Side-chain swaps in a minibinder against a response regulator domain

The site on this response regulatory domain-containing protein from Nitrobacteraceae poses a mixed chemical problem: a patch of nonpolar side chains lies among lysines, an arginine and acidic residues. A binder has to cover greasy surface while accommodating charges that are costly to take out of water. All structures and binding effects described here come from computation, not from measurement.

Target sequence: MASILIVDDDKVVQIFTKLMLEREGHRVTCASDGPRARHVFCNTDFDLLIIDILMPGMDGLETMKLAHQCRPEIPIIVMSGHAASPAGVSAPDLLAMSTKLGAVCRLQKPLKSAVLLSHVDRCLAPGNGSSRLH

Starting binder, 75 residues: FRLSRRDQRTGRRLYRAFKRGEISLDDLFVEFYYLFRAIVAAARAAGATERDLEEYGDQVLSVFDAGKEYLRRLN

Computed backbone of the complex, before any changes:
């Protein structure tokens, strides 16, 4: 049972991810942008952060930076967009930046239930400090 | 908070394809994800609340749960 923050401007992603995690007994909070996520994160304790790094601008990466200023040890899962839209951003650049900012794994949208839950369990397990980006 | 008759027919068609082995459970989930995306777009245009959208999402995920149970019974 964990308290999880989802940061994504896509309402469909928010709803599906929230519902999948709540079915497993987790407490889930959603934020649609970086400023709202920062406000919520710094005023509420969370065990895990799930962030879309493809939000407009640098908002996803900036949110990761701010989260680690508040909680340096929090695990962060990054979500990446559908394969049909990678042309605007280099995957190695995003991977390098997200790893540098502390992402512990990456999920491809659309998030399949089994894959999401497996990665969440790995992030919440003891000894999850190593980066395991896929 | 109610799926349209067209959306219900689409969902049943996809579920039957899954049961016939034409698509996998993972494929069913992805198809339901895109069906839900279309439902949300139409519902928002019609003034649906956040609660309404979550109720639609629960209905969609319940069909996916039924698919998991179906596979369990086959084994």
């Amino acid at each position: 049972m964990a308290s999880i923050l989802i940061v994504d401007d896509d309402k469909v992603v928010q709803i599906f991810t929230k519902l999948m995690l709540e079915r497993e007994g987790h407490r889930v909070t959603c934020a649609s942008d970086g400023p709202r996520a920062r406000h919520v994160f710094c005023n509420t304790d969370f065990d895990l952060l799930i962030i879309d790094i493809l939000m407009p601008g640098m908002d996803g990466l900036e949110t990761m930076k701010l989260a680690h200023q508040c909680r340096p040890e929090i695990p962060i899962i990054v979500m990446s967009g559908h394969a049909a839209s990678p042309a605007g951003v280099s995957a190695p650049d995003l991977l390098a930046m997200s790893t540098k900012l502390g992402a512990v794994c990456r999920l491809q949208k659309p998030l399949k239930s089994a894959v999401l839950l497996s990665h969440v369990d790995r992030c919440l397990a003891p000894g999850n400090g190593s980066s395991r980006l896929h | 908070f109610r799926l349209s008759r067209r959306d219900q027919r689409t969902g049943r068609r996809l579920y039957r394809a899954f049961k016939r082995g034409e698509i996998s459970l993972d494929d069913l989930f992805v198809e339901f994800y895109y069906l839900f995306r279309a439902i949300v777009a139409a519902a928002r245009a019609a003034g649906a609340t956040e609660r309404d959208l979550e109720e639609y999402g629960d209905q969609v995920l319940s069909v996916f749960d039924a698919g998991k149970e179906y596979l369990r019974r086959l084994n």

The binder faces the site with its second and third helices. Each step compares a variant with the parent, meaning the best design so far, and swaps carry forward only where stated. Target residues are always identified as such; all others belong to the binder.

1. Does Y34F+D58I tend to improve or spoil predicted binding? It tends to spoil it. In the parent, Y34 on helix 2 only grazes target P110, while D58 on helix 3 forms a salt bridge with target R23. The variant cannot be placed reliably on the target. Isoleucine cannot pair with arginine, a plausible cost, but neither swap is tested alone.

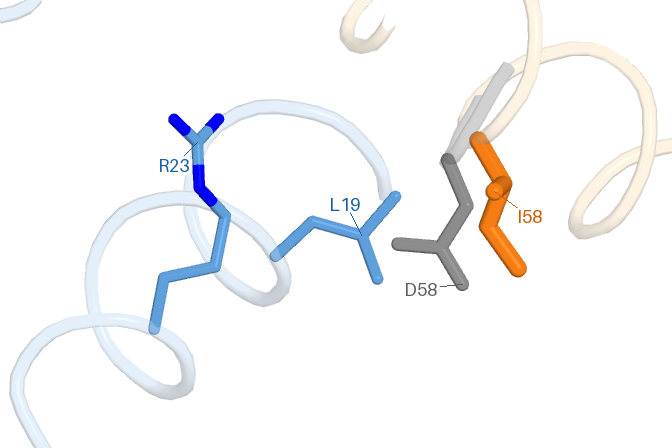
D58I beside target L19 and R23, with the old side chain in gray, the new one in orange and target residues in blue. Throughout, dashed lines are the polar contacts of just the one model drawn; the text goes by what most predictions agree on, which may be fewer bonds.

2. True or false: Y34T+L61V would outperform the parent. False, it is predicted to bind far worse. L61 on helix 3 lies against target F16, L19, M20 and R23, whereas Y34 is marginal. No dependable binding arrangement emerges for the variant. The shorter valine may fail to span that patch, and both new residues are beta-branched, a shape that helices tend to disfavor.

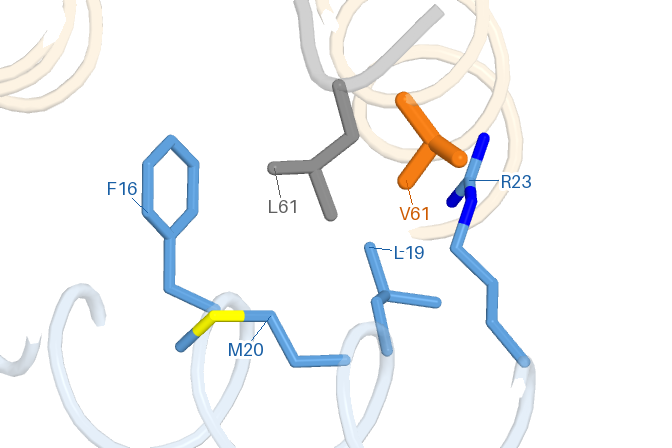
L61V near target F16, L19, M20 and R23, with the variant laid onto the parent's pose.

3. Is E50N+S62D predicted to strengthen or weaken binding? Neither; it stays about the same. On helix 3, E50 rests against target K11 and pairs with its charge, while neutral N50 hardly reaches it. Position 62 meanwhile trades a hydrogen bond to target R23 for a salt bridge. The two effects may cancel, or both may be small.

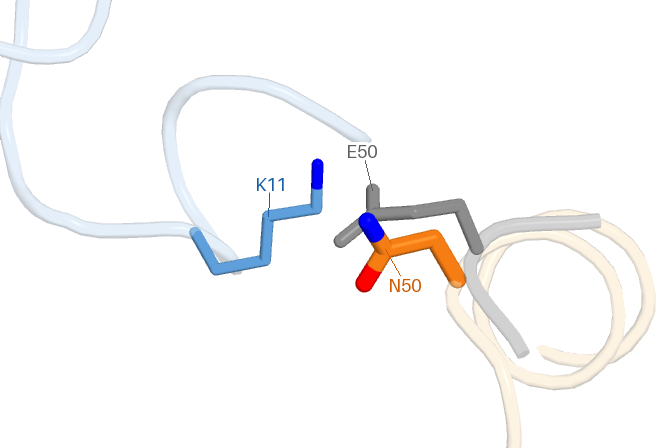
E50N next to target K11.

4. Is F32L a gain-of-affinity swap? Yes, predicted affinity improves greatly, and this variant becomes the parent. Both phenylalanine and leucine at this helix 2 position only brush target F16. Elsewhere, F29 gains contact with target S113, and S62 loses its hydrogen bond to target R23. These contacts do not explain so large a gain; perhaps the smaller leucine lets the binder's helices settle better.

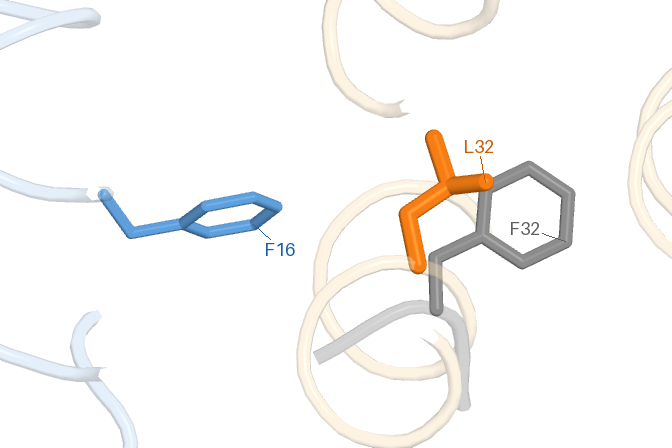
F32L next to target F16.

5. If you are weighing F36I+K68Y, should you expect better or worse binding than the parent's? Far worse; predicted binding drops sharply. F36 on helix 2 covers target V12, I15 and F16, while K68 on helix 3 scarcely meets target E24. The variant's placement is uncertain. Losing a broad ring from the nonpolar patch is the likelier cause, though K68Y may contribute.

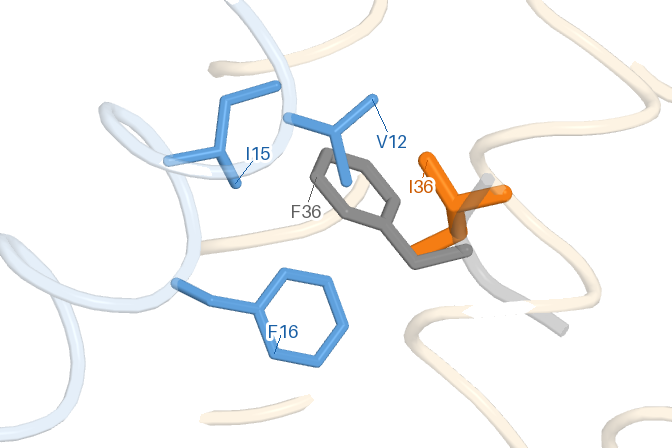
F36I with target V12, I15 and F16.

6. Is the binder improved by V40F? It appears not; modelled binding worsens greatly. V40 on helix 2 sits against target V12, and with phenylalanine there, no convincing complex is found. The space probably suits a small nonpolar side chain and leaves too little room for a ring.

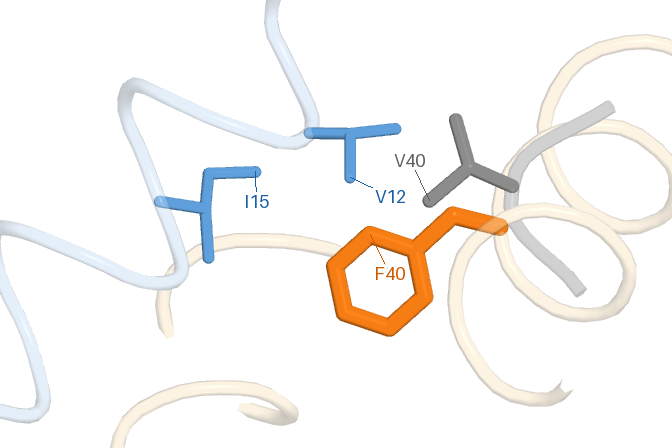
V40F near target V12 and I15, with the variant laid onto the parent's pose.

7. Does E54I tend to improve or spoil predicted binding? It seems to do neither. E54 on helix 3 touches target I15 and forms a salt bridge with target K18. Isoleucine keeps the first contact and gives up the second, while E50 loses its close fit against target K11. The bridge may be worth little, as is common for charge pairs exposed to water.

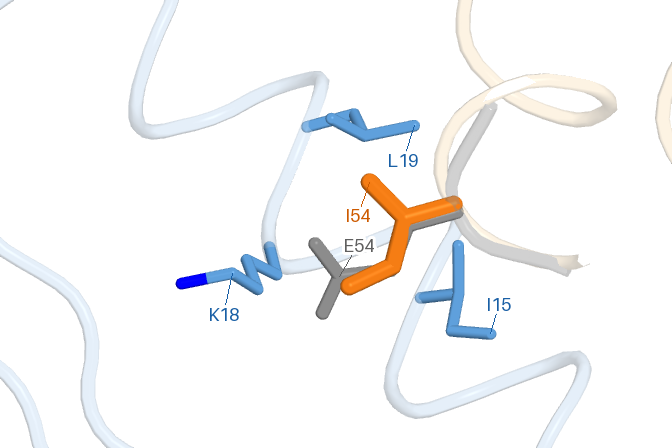
E54I with target I15, K18 and L19.

8. True or false: D26Y+Y33V would outperform the parent. False, it is expected to bind far less well. On helix 2, Y26 leans on target K112, which D26 only skims. However, Y33 spans target V12, V13, F16 and P110, and valine retains only target F16. L61 also loses target F16, among other shifts. Removing the ring at 33 probably leaves a gap, although the paired swaps prevent a firm assignment.

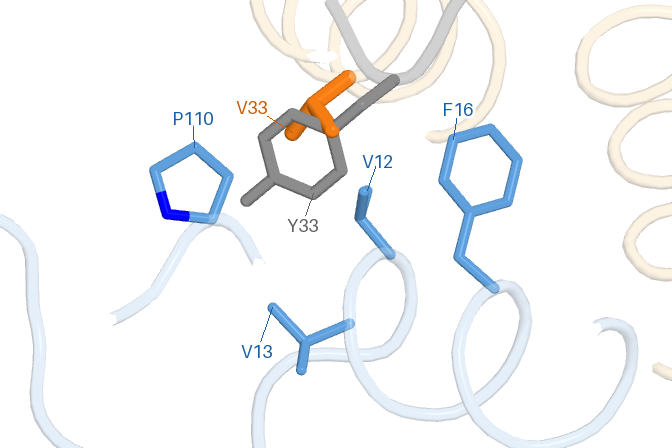
Y33V with target V12, V13, F16 and P110.

9. Is Y33F predicted to strengthen or weaken binding? Neither; the two designs are about level. Phenylalanine covers the same target residues as tyrosine: V12, V13, F16 and P110. Nearby, D26 gains a hydrogen bond to target S113, and Y34 settles against target P110. The ring seems to do the work at 33, with the hydroxyl dispensable.

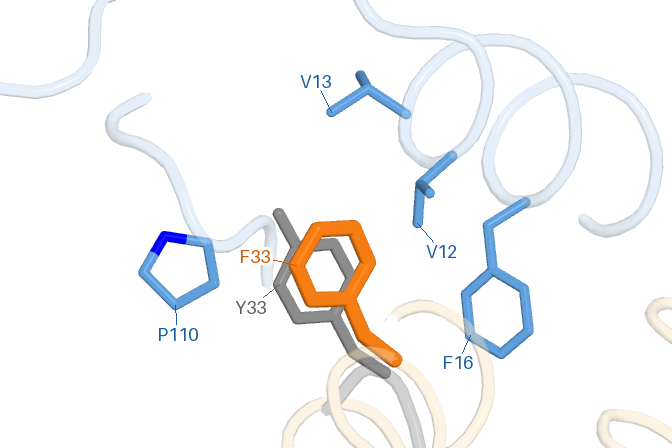
Y33F with target V12, V13, F16 and P110.

10. Does F36V+V60A bring a gain in affinity? No, it greatly reduces predicted affinity. In the parent, F36 meets target V12, I15 and F16, and V60 reaches target F16 from helix 3. The variant has no well-defined position on the target. Shrinking both side chains probably leaves the nonpolar patch poorly covered, but their shares cannot be separated.

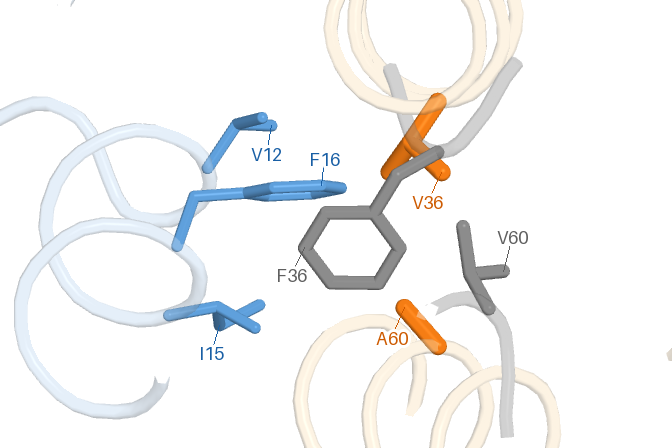
F36V+V60A with target V12, I15 and F16.

11. Suppose you are deciding whether to order F1P+E50D: does it bind better or worse than the parent? Better, by prediction, and both swaps carry forward. Position 1 lies in a loop and makes no lasting target contact as either residue. The shorter D50 keeps the salt bridge to target K11 without glutamate's close packing, and Y34 gains contact with target P110. The contacts give no clear reason for the gain, and neither swap can take sole credit.

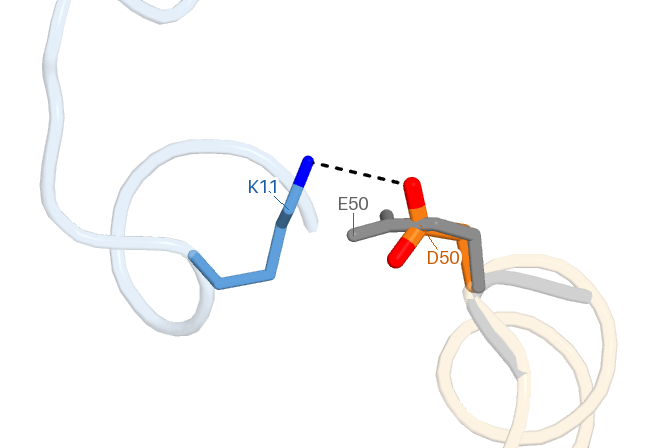
E50D next to target K11.

12. Is the binder improved by L61D? It appears not; computed binding is far worse. Leucine lies against target F16, L19 and R23. Aspartate keeps target L19 and forms a salt bridge with target R23, but the binder shifts, and F29 loses target M20, L111 and K112. New contacts at 53, 54 and 64 do not compensate. A charge pair seems a poor trade for nonpolar bulk here.

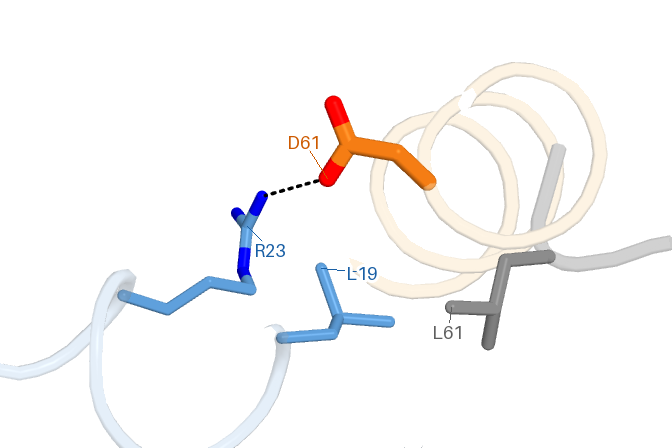
L61D near target L19 and R23, with the parent laid onto the variant's pose.

13. On the present parent, does E54I tend to improve or spoil predicted binding? It again seems to do neither. A salt bridge to target K18 gives way to nonpolar contact with target I15. Together with step 7, this suggests that position 54 accepts either kind of chemistry.

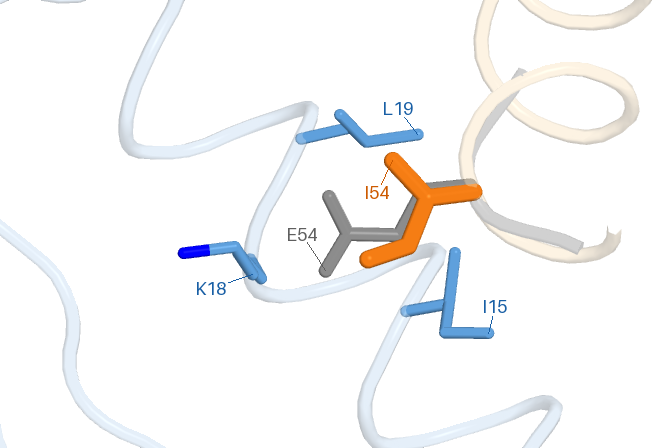
E54I beside target I15, K18 and L19.

14. True or false: D58Q would outperform the parent. False, the two are predicted to tie. D58 holds target R23 through a salt bridge and a backbone hydrogen bond. Glutamine still hydrogen-bonds to that arginine and also reaches target L19, while E54 comes close to the like charge of target E22. A neutral polar group seems sufficient at 58, something the isoleucine of step 1 cannot supply.

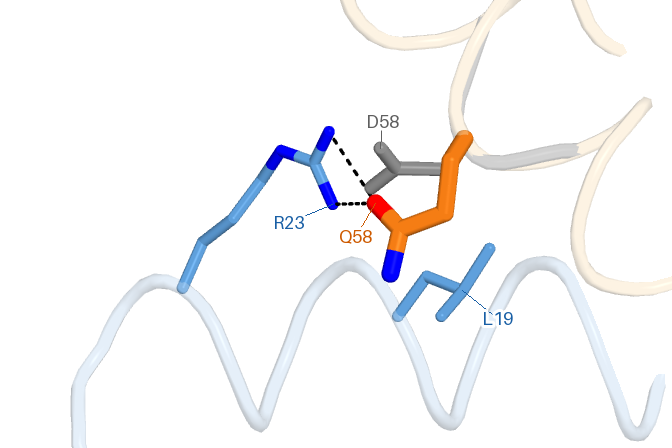
D58Q with target L19 and R23.

15. Is D65Q predicted to strengthen or weaken binding? It is predicted to weaken it severely. D65 on helix 3 nestles against target R23 and forms a salt bridge with it, whereas the variant yields no trustworthy placement. Given that the same swap is tolerated at 58, position 65 appears to be the arginine's more important charged partner.

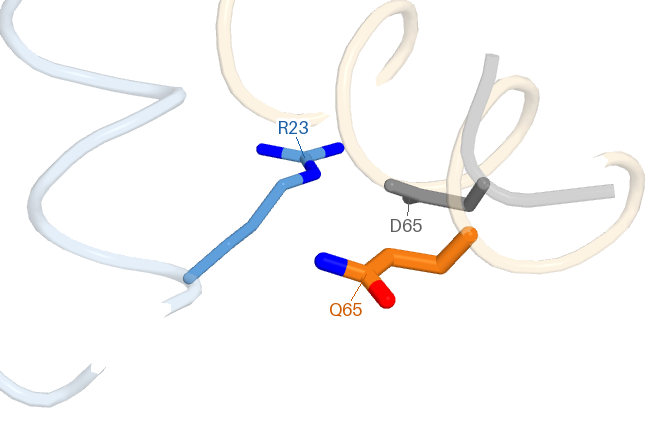
D65Q near target R23, with the variant laid onto the parent's pose.

16. Does V30A+F36Y bring a gain in affinity? No, it reduces predicted affinity. The binder adopts a different pose, in which A30 on helix 2 presses against target P110, a residue V30 only grazes. Y36 meets target D10 and V12, giving up the contacts of F36 with target I15 and F16. The added hydroxyl may be unwelcome on the nonpolar patch, though V30A could also matter.

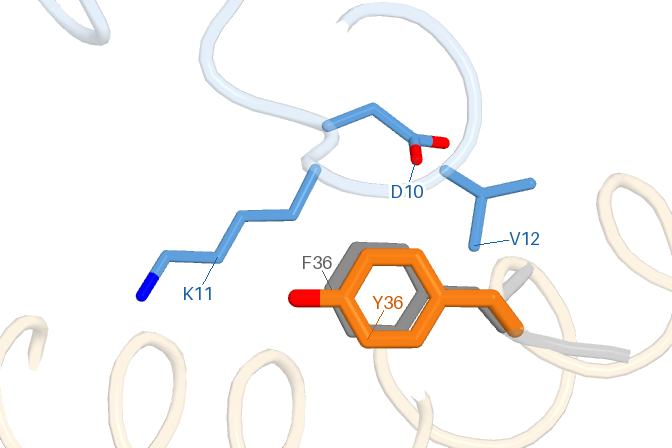
F36Y near target D10, K11 and V12, with the parent laid onto the variant's pose.

17. If you order F36Y+E54D, should you expect better or worse binding? Far worse, by prediction. The pose changes again, with Y36 leaving target I15 and F16 to lie against target D10 and V12. The salt bridge from position 54 moves from target K18 to target K11. F36Y is the common factor in this step and the last, which implicates the hydroxyl without isolating it.

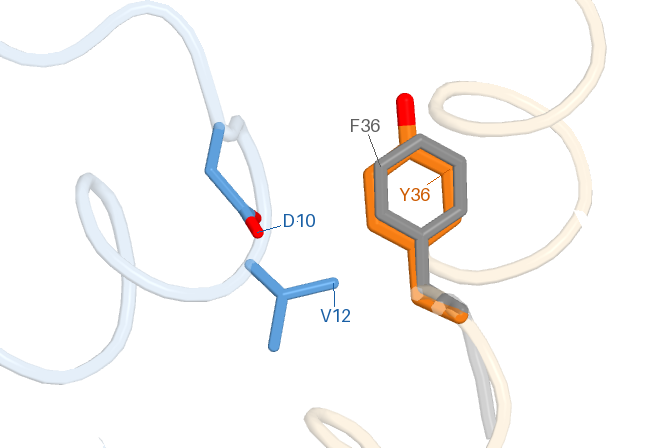
F36Y near target D10 and V12, with the parent laid onto the variant's pose.

18. Is the binder improved by F29N? It appears so; predicted binding improves, and the swap is kept. F29 on helix 2 touches target F16, M20, L111, K112 and S113, while asparagine instead hydrogen-bonds to the backbone of target S113. D26, V30 and L61 gain contact with target K112, P110 and M20, respectively, although L32 and V60 lose target F16. A directed polar bond and better-seated neighbors may outweigh the lost ring.

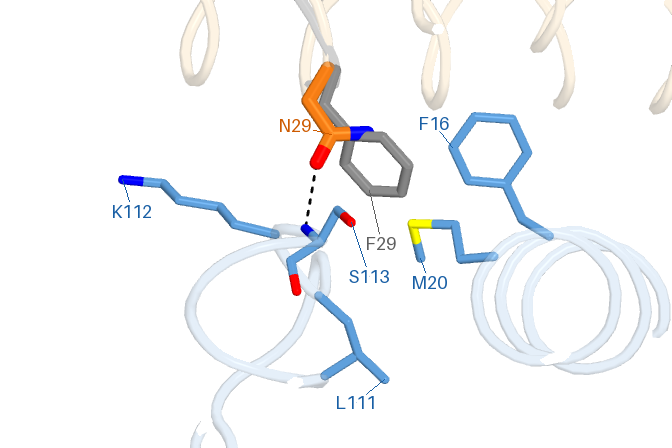
F29N with target F16, M20, L111, K112 and S113.

The best design overall carries F1P+F29N+F32L+E50D. It is predicted to bind far better than the start, and its interface is modelled with confidence.

Final sequence: PRLSRRDQRTGRRLYRAFKRGEISLDDLNVELYYLFRAIVAAARAAGATDRDLEEYGDQVLSVFDAGKEYLRRLN

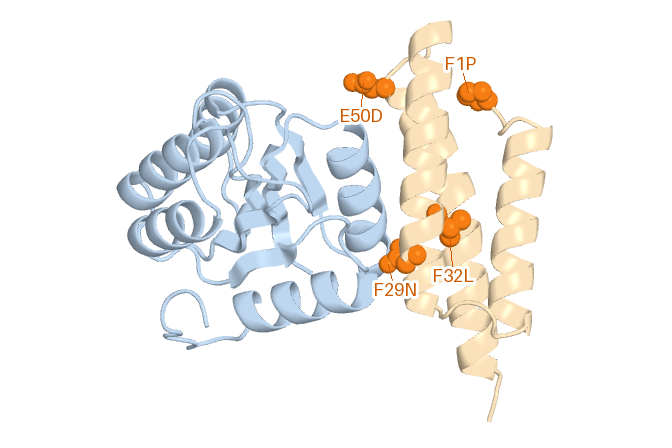
The whole final complex, with the target in pale blue, the binder in pale orange and the side chains that differ from the start as orange spheres.

For this target, the predictions favor a well-fitted nonpolar center: an aromatic ring at 33 over target V12, F16 and P110, phenylalanine at 36 over target V12, I15 and F16, a compact valine at 40, and leucine at 61 across target F16, L19 and M20. They also favor leucine over phenylalanine at 32, and asparagine at 29 to meet the backbone of target S113.

Among the charges, the clearest preference is for aspartate at 65 facing target R23. Position 58 accepts aspartate or glutamine, and 54 accepts glutamate or isoleucine. D50 pairs with target K11, though its benefit is seen only alongside P1, and R37 pairs with target D10 but is never varied. The predictions argue against a bulky ring at 40, an acid at 61 and a neutral amide at 65. Less directly, since these swaps come in pairs, they also discourage shrinking 33, 36 or 61, or adding a hydroxyl at 36.